# Antibody substitutions against ribosomal protein bS16

The target is small ribosomal subunit protein bS16 from a Planctomycetota bacterium.

Target sequence: MAVRIRLTRYGKKNRSYSRVAVFDSRSRRDGRYLECLGGYDPLVKDPAKKLTVNVERLQHWVRHGARPTPNLEKILEHCGVSLQSPPPAKAAPVKPSAKK

Starting antibody Fv, numbered sequentially along each chain: VH: QVQLQQPGAELVKPGASVKMSCKASGYTFIYYDITWVKQRPGQGLEWIGDIWPLYGETNYNEKFKSKATLTVDTSSSTAYMQLRSLTSEDSAVYYCARDYTGLDSSDESEDYWGQGTSVTVSS VL: DIVLTQSPVSLAVSLGQRATISCRASESVIKGRYIFVYWYQQKPGQAPKLLIYRASNLASGIPARFSGSGSRTDFTLTIHPVEADDVATYYCQQDVKGSVTFGGGTKLEIK

Backbone model:
């Protein structure tokens, strides 16, 4: 099933912020989203607060074939949000852990 | 285990205001809307409005725009509704509910309601 | 606002029989390919409980003896077989244009 992750202004007009949401690609753009992953407000001054997204759910959808729009991909990259879980570690050096 | 906790009862005088709480737990508050519903004794359900906690975005039933104000405090995972200029017609049970506006069946198939706050307006 | 008219206002049904509750919308509740009609059960002193979402889908934990059907403006909740635990008031709801309305309710009693 093809799905897209995109910004949408669900609800009232003339807002600076948008919902970051997952849509069924077969649905029209005026359809309801599958899941709301968070929000984006480009006018927020603090870069760390411009984007609020549930990274676990975002990565879940990406693993299952969801694709962000090009604009959202740029925003995610700029805000330092990874689209994929880290790959499984190879035989990397293991730091000693404190036992409790 | 998602829970929405509301105070059980409020006794208020005509003309006053009341602010009631809806404390959410068991889920991430900012990702779901909170919907408020009125039910007068022996009567049906009436939608008041909803709020998205992340940005405080509200959507009101036109009938309630001059009566109700919806707010949130995200640091305490609590939604609030203030009713003003109370009359006997405001005596009702007021419910909050977690509103899922998406189409994902794993979330949409579940709903969670508070047990309601009974507001009694008496002189 | 979309007006939802439920019928009957009340009904009495013998245990094991079929109960049928109608909800008629004043205008279409379809947007895109989805129908935005919901059914709730409410017992005295309790909050409403979701039974059916998007016209025909069972909510989590709801027995299969509840079913929903319908199209465009005419919708039906069916309970078959009716059990004693089903004594309640039933409401339809729509949310197609971001303005929510409820039907007036239908009270189910055991005959």

All structures and binding effects described here come from computational prediction, not laboratory measurement.

## Design 1: Heavy 54 and light 34

In the presence of heavy p.Leu54Val and light p.Tyr34Asp, predicted binding appears greatly diminished. In the starting template, heavy Leu54 in CDR-H2 rests against target Thr52, while light Tyr34 in CDR-L1 grazes target Asp24 and Ser27. The variant cannot be placed reliably on the target. Valine's shorter reach or repulsion between the aspartates could be responsible, and neither substitution is kept.

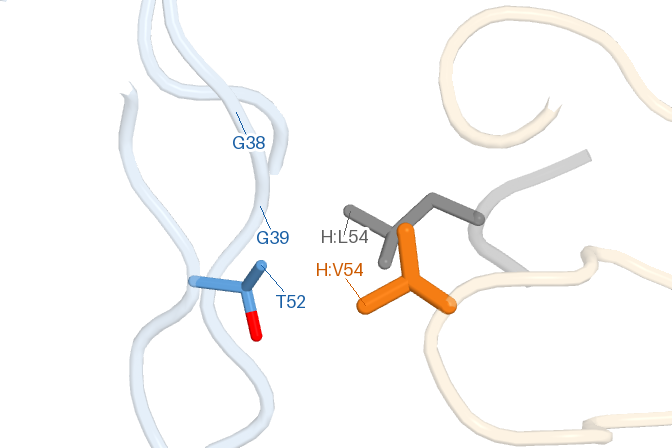
Heavy p.Leu54Val near target Gly38, Gly39 and Thr52, with the old side chain gray, the new one orange and target residues blue. These views use one predicted model apiece and draw its polar contacts as dashes; the discussion ignores those that don't recur across predictions.

## Design 2: Heavy 31

If heavy p.Tyr31Phe is introduced, the predicted verdict is improvement. This CDR-H1 residue gives up contact with target Leu37 and a hydrogen bond to the Asn54 backbone, but keeps Gly38, Val53 and Asn54 and adds Thr52.

The pose shifts: heavy Trp52 gains target Tyr17 and Gly39, while heavy Leu103 trades Arg32 and backbone bonds to Tyr33 and Leu34 for Trp61. Removing the hydroxyl may let the ring settle more favorably. This design becomes the template.

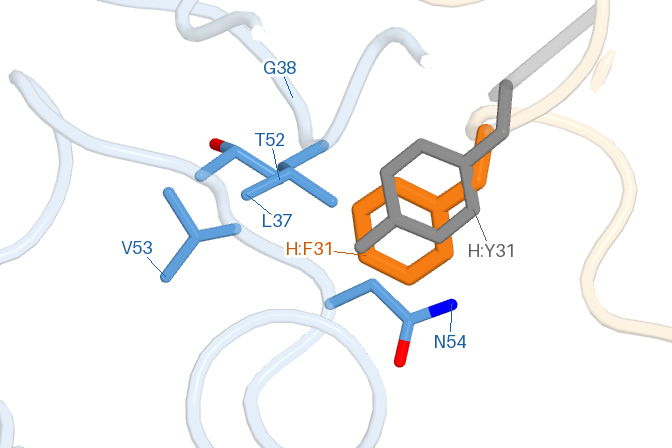
Heavy p.Tyr31Phe beside target Leu37, Gly38, Thr52, Val53 and Asn54.

## Design 3: Heavy 31 and 52

Heavy p.Phe31Tyr with heavy p.Trp52Phe appears to compromise modelled binding. The restored tyrosine bonds to the target's Val53 backbone. In CDR-H2, Phe52 retains target Arg19, Cys36 and Gly38 but loses Tyr17 and Gly39. The pose moves, and light Arg33 loses its bond to the target's Ala2 backbone. Undoing the previous gain probably contributes, so the smaller ring's share is uncertain. The template stands.

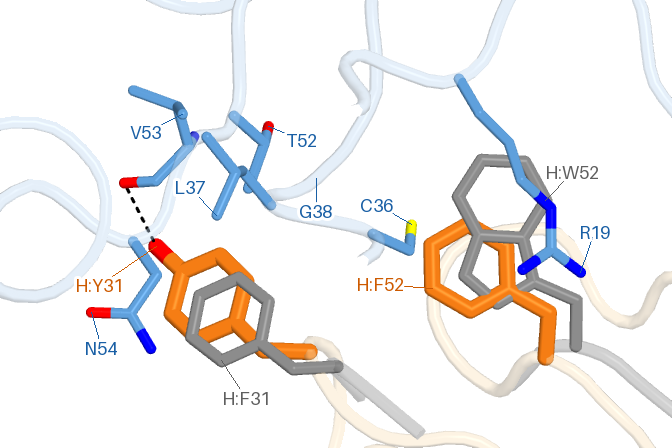
Heavy p.Phe31Tyr and p.Trp52Phe with target Arg19, Cys36, Gly38, Val53 and Asn54.

## Design 4: Heavy 52 and 55

With heavy p.Trp52Asn and p.Tyr55Ile, predicted binding appears severely diminished. In the template, Trp52 spans target Tyr17, Arg19, Cys36, Gly38 and Gly39; Tyr55 meets Tyr17, Gly39 and Asp41 and bonds to the Tyr40 backbone. No dependable arrangement emerges for the variant, which is discarded. Glycines leave backbone accessible to flat rings, a fit these replacements probably cannot reproduce.

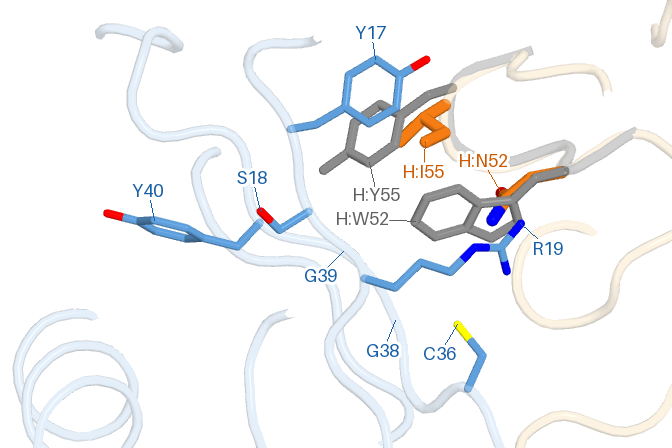
Heavy p.Trp52Asn and p.Tyr55Ile laid onto the earlier pose, near target Tyr17, Arg19, Gly38, Gly39 and Tyr40.

## Design 5: Heavy 106

If heavy p.Ser106Asp is introduced, the computed verdict is severe impairment. Ser106 in CDR-H3 only brushes target His60 and His64, and the variant's position on the target is uncertain. That slight contact does not explain the loss, though adding charge between heavy Asp104 and Asp107 might unsettle the loop. The template is retained.

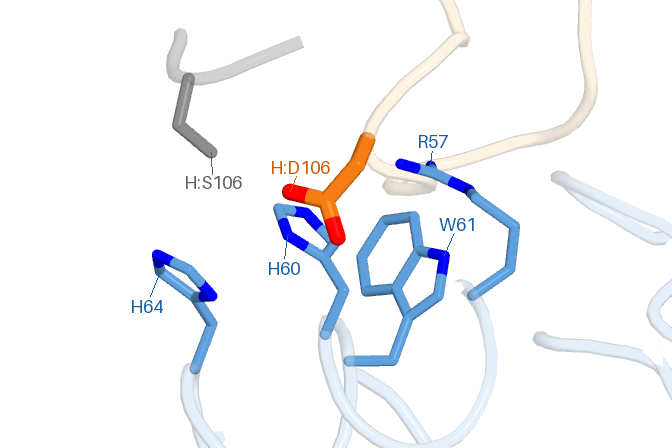
Heavy p.Ser106Asp laid onto the earlier pose, beside target Arg57, His60, Trp61 and His64.

## Design 6: Heavy 33

Heavy p.Asp33Gln appears to compromise predicted binding heavily. Asp33 in CDR-H1 forms a salt bridge with target Arg19, whereas neutral glutamine offers only a hydrogen bond. The pose shifts, with heavy Trp52 gaining target Tyr10 and heavy Leu103 leaving Trp61. The charge pair seems to help anchor the antibody, and Asp33 stays.

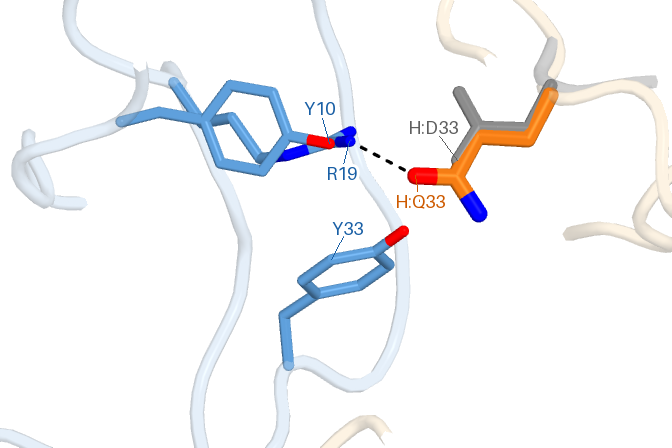
Heavy p.Asp33Gln with target Tyr10, Arg19 and Tyr33.

## Design 7: Light 31

In the presence of light p.Lys31His, modelled binding appears essentially unaffected. Lys31 in CDR-L1 lies against target Arg32. Histidine keeps that contact, adds Ser27 and Gly31, and bonds to the Arg32 backbone. Additional contacts need not bring a net benefit, and the template is unchanged.

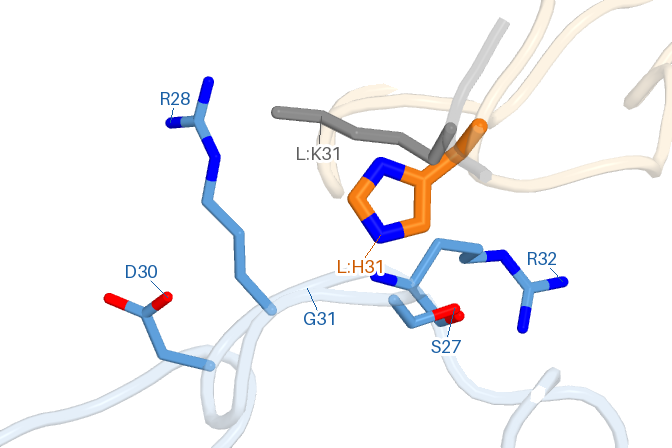
Light p.Lys31His beside target Ser27, Gly31 and Arg32.

## Design 8: Heavy 31

If heavy p.Phe31Glu is introduced, the expected verdict is major impairment. Phenylalanine covers target Gly38, Thr52, Val53 and Asn54; with glutamate, the model finds no trustworthy complex. This uncharged patch probably offers little compensation for stripping water from a carboxylate. Phe31 stays.

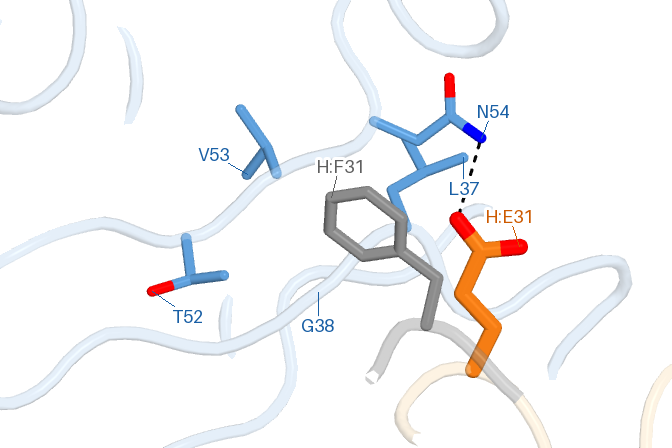
Heavy p.Phe31Glu near target Gly38, Thr52, Val53 and Asn54.

## Design 9: Heavy 104 and light 95

Heavy p.Asp104Leu with light p.Asp95Ser appears to boost predicted binding. Heavy 104 in CDR-H3 exchanges a hydrogen bond to target His60 for nonpolar contact with Trp61. Light 95 in CDR-L3 gives up its salt bridge and backbone bond to target Arg32, now only skimming it, and light Lys31 also loses Arg32. Leucine against the indole ring is a plausible source of the gain, although neither substitution is tested alone. Both enter the template.

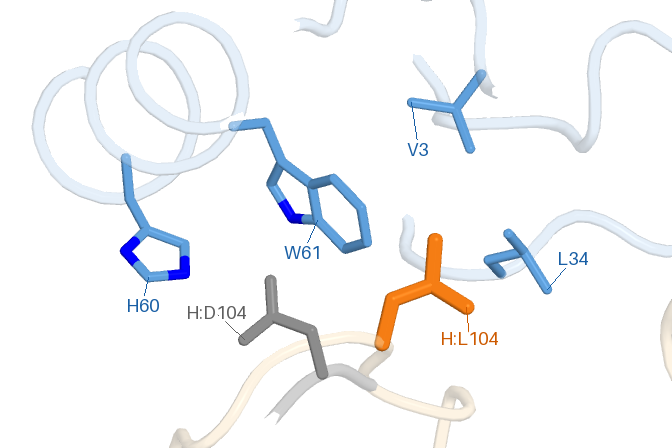
Heavy p.Asp104Leu with target Val3, Leu34, His60 and Trp61.

## Design 10: Heavy 57 and light 34

With heavy p.Glu57Asp and light p.Tyr34Lys, computed binding appears diminished. The shorter acid in CDR-H2 gains a salt bridge to target Arg15 and still touches Tyr17, but loses Tyr10 and the hydrogen bond to Tyr17. Light Lys34 contacts target Asp24 and Leu34, as tyrosine does. Elsewhere, light Gly98 gains a backbone bond to target Tyr10, but light Arg33 loses Asp24 and heavy Asp107 loses His60. These losses may outweigh the gains, and the template stands.

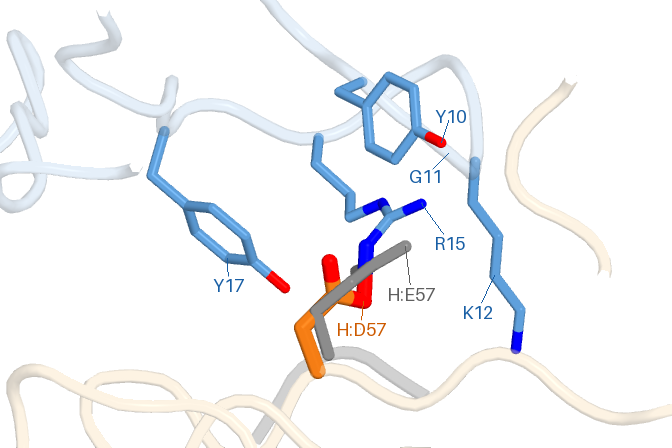
Heavy p.Glu57Asp near target Tyr10, Lys12, Arg15 and Tyr17.

## Design 11: Heavy 31 and light 32

If heavy p.Phe31Ile and light p.Gly32Ser are introduced, the predicted verdict is impairment. Isoleucine keeps target Gly38, Val53 and Asn54 but misses Thr52. In CDR-L1, serine fits against target Asp24 and Ser27, which glycine scarcely reaches. Either the missing ring or reduced loop flexibility could account for the loss. Neither substitution is retained.

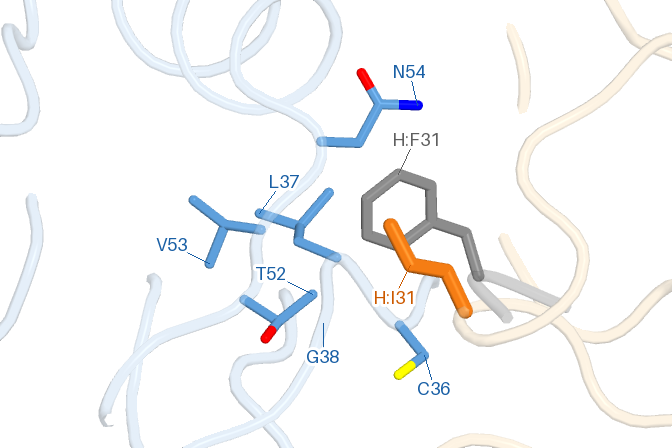
Heavy p.Phe31Ile beside target Gly38, Thr52, Val53 and Asn54.

## Design 12: Heavy 55 and 57

Heavy p.Tyr55Thr with heavy p.Glu57Trp appears to compromise modelled binding severely. Threonine keeps only target Tyr17, losing Gly39, Tyr40 and Asp41 along with tyrosine's hydrogen bonds to their stretch of backbone. Trp57 spreads over target Tyr10, Gly11, Arg15 and Tyr17 but forfeits the bond to Tyr17, and light Arg33 again loses Asp24. A new ring nearby apparently cannot substitute for Tyr55. The template is retained.

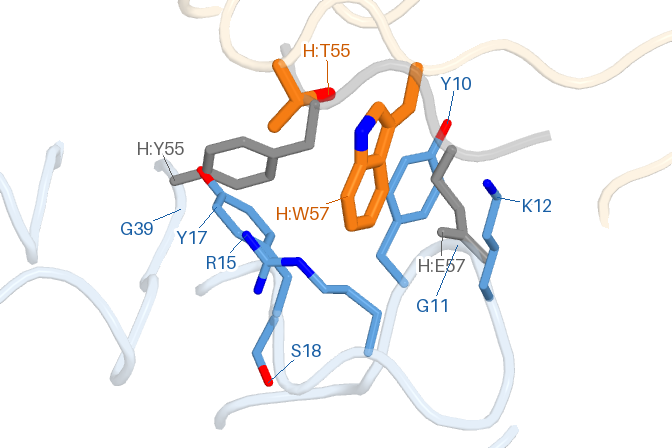
Heavy p.Tyr55Thr and p.Glu57Trp with target Tyr10, Gly11, Arg15, Tyr17 and Gly39.

## Design 13: Heavy 33 and 55

In the presence of heavy p.Asp33Thr and p.Tyr55Gly, predicted binding appears greatly diminished. The pair removes both the charge facing target Arg19 and the ring covering Tyr17 and Gly39 through Asp41. The resulting complex is too uncertain to interpret. Design 6 suggests that losing Asp33 could suffice, and both substitutions are dropped.

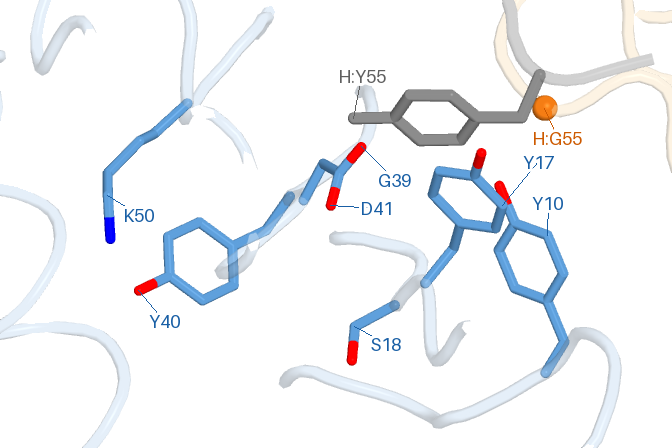
Heavy p.Tyr55Gly near target Tyr17, Gly39, Tyr40 and Asp41.

## Design 14: Light 33

If light p.Arg33Ile is introduced, the computed verdict is impairment. Arg33 in CDR-L1 touches target Ala2, Asp24 and Arg26, making a salt bridge and a backbone bond with Asp24. Isoleucine retains only Arg26, while heavy Trp52 loses target Ser18 and heavy Glu57 loses Tyr10. Pairing with Asp24 seems worth the nearby positive charge of Arg26, so arginine stays.

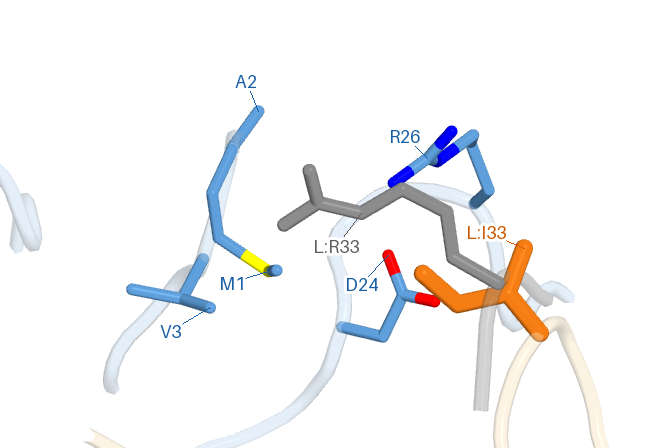
Light p.Arg33Ile beside target Ala2, Asp24 and Arg26.

## Design 15: Heavy 32 and 102

Heavy p.Tyr32Thr with heavy p.Gly102Leu appears to compromise predicted binding substantially. Heavy 32 loses a glancing contact with target Asn54. Leu102 reaches target Tyr33, where glycine has no stable partner, and light Phe36 loses target Leu34. These modest changes hardly explain so large a drop; the original residues may help shape CDR-H1 and CDR-H3. The template stands.

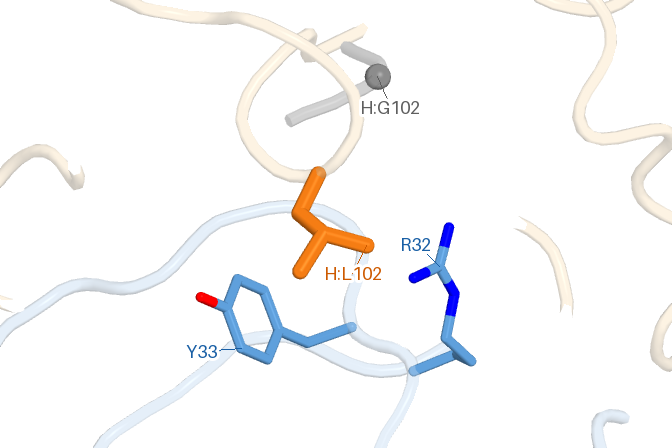
Heavy p.Gly102Leu near target Arg32 and Tyr33, with the old binder laid onto the new pose.

## Design 16: Heavy 106 and light 31

With heavy p.Ser106Asp and light p.Lys31Asp, predicted binding appears enhanced. Heavy Asp106 hydrogen-bonds to target His60 and His64, where serine has no lasting contact. Light Asp31 extends beyond target Gly31 to bond with Ser27 and the Arg32 backbone. Light Ser95 gains a backbone bond to target Arg32, although heavy Trp52 loses Ser18 and heavy Glu57 loses Tyr10.

Asp106 fares poorly in Design 5, so context matters. Replacing heavy Asp104 may have relieved charge crowding, or an acid at light 31 may suit the target's arginine-rich loop. Their contributions cannot be separated, and both join the template.

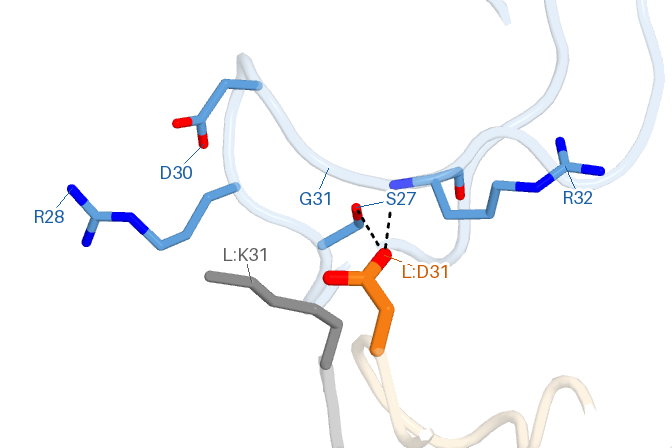
Light p.Lys31Asp beside target Ser27, Arg28, Gly31 and Arg32.

## Design 17: Heavy 100 and 103

If heavy p.Tyr100Asn and p.Leu103Pro are introduced, the modelled verdict is little change. Neither residue at CDR-H3 position 100 holds a persistent target contact. Proline loses leucine's contacts with target Leu34 and Trp61, while heavy Glu57 gains a salt bridge to target Arg19. These effects may offset one another. The template is unchanged.

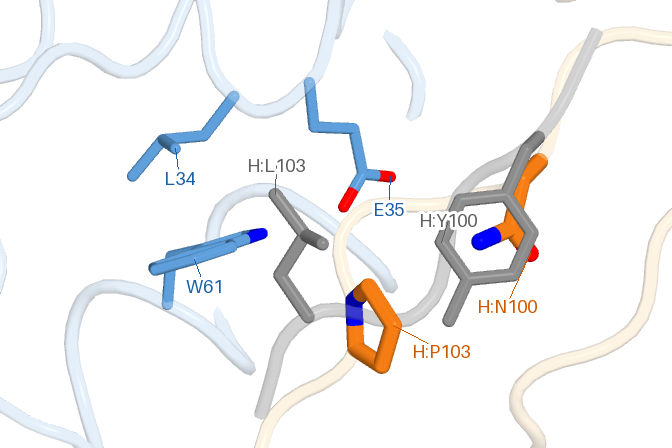
Heavy p.Tyr100Asn and p.Leu103Pro near target Leu34, Glu35 and Trp61.

## Design 18: Heavy 101

Heavy p.Thr101Tyr appears to be neutral for predicted binding. Threonine and tyrosine both lean against target Glu35 from CDR-H3. The ring finds no additional partner, suggesting that there is room here but little to gain from it. Thr101 stays.

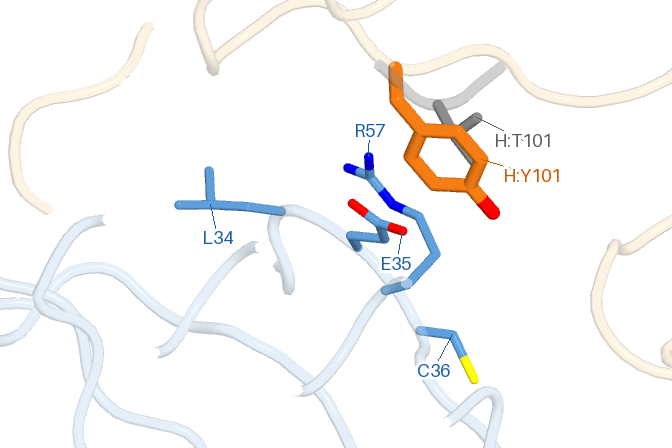
Heavy p.Thr101Tyr with target Leu34, Glu35, Cys36 and Arg57.

## What the target favors

Design 16 is the best overall, with a confidently modelled interface and predicted binding far better than at the start. It carries heavy p.Tyr31Phe, p.Asp104Leu and p.Ser106Asp, together with light p.Lys31Asp and p.Asp95Ser.

Final sequence: VH: QVQLQQPGAELVKPGASVKMSCKASGYTFIFYDITWVKQRPGQGLEWIGDIWPLYGETNYNEKFKSKATLTVDTSSSTAYMQLRSLTSEDSAVYYCARDYTGLLSDDESEDYWGQGTSVTVSS VL: DIVLTQSPVSLAVSLGQRATISCRASESVIDGRYIFVYWYQQKPGQAPKLLIYRASNLASGIPARFSGSGSRTDFTLTIHPVEADDVATYYCQQSVKGSVTFGGGTKLEIK

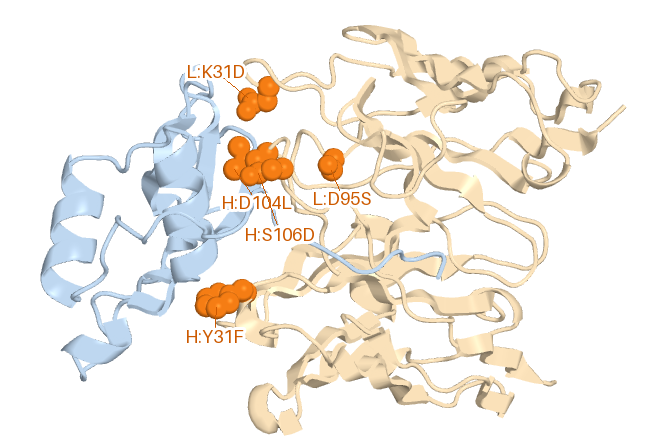
The whole final complex, with the target pale blue, the binder pale orange and side chains that differ from the start as orange spheres.

The predictions favor aromatic rings over the target's strands: phenylalanine at heavy 31 against Thr52 through Asn54, and tryptophan and tyrosine at heavy 52 and 55 across Tyr17 and the segment around Gly39. The evidence for the latter pair comes only from combined substitutions. Single substitutions support an acid at heavy 33 for target Arg19 and arginine at light 33 for target Asp24.

Along the target's helix, the favored combination places heavy Leu104 against Trp61, Asp106 at His60 and His64, and Asp107 at Arg57 and His60. It comes with small polar residues, light Asp31 and Ser95, beside target Arg32. Heavy 100, 101 and 103 appear more tolerant of the substitutions tried.

The predictions argue against placing an acid at heavy 31, shrinking the CDR-H2 rings, neutralizing position 33 of either chain, or adding heavy Asp106 alone while Asp104 remains. They also give no reason to pursue extra contacts for their own sake.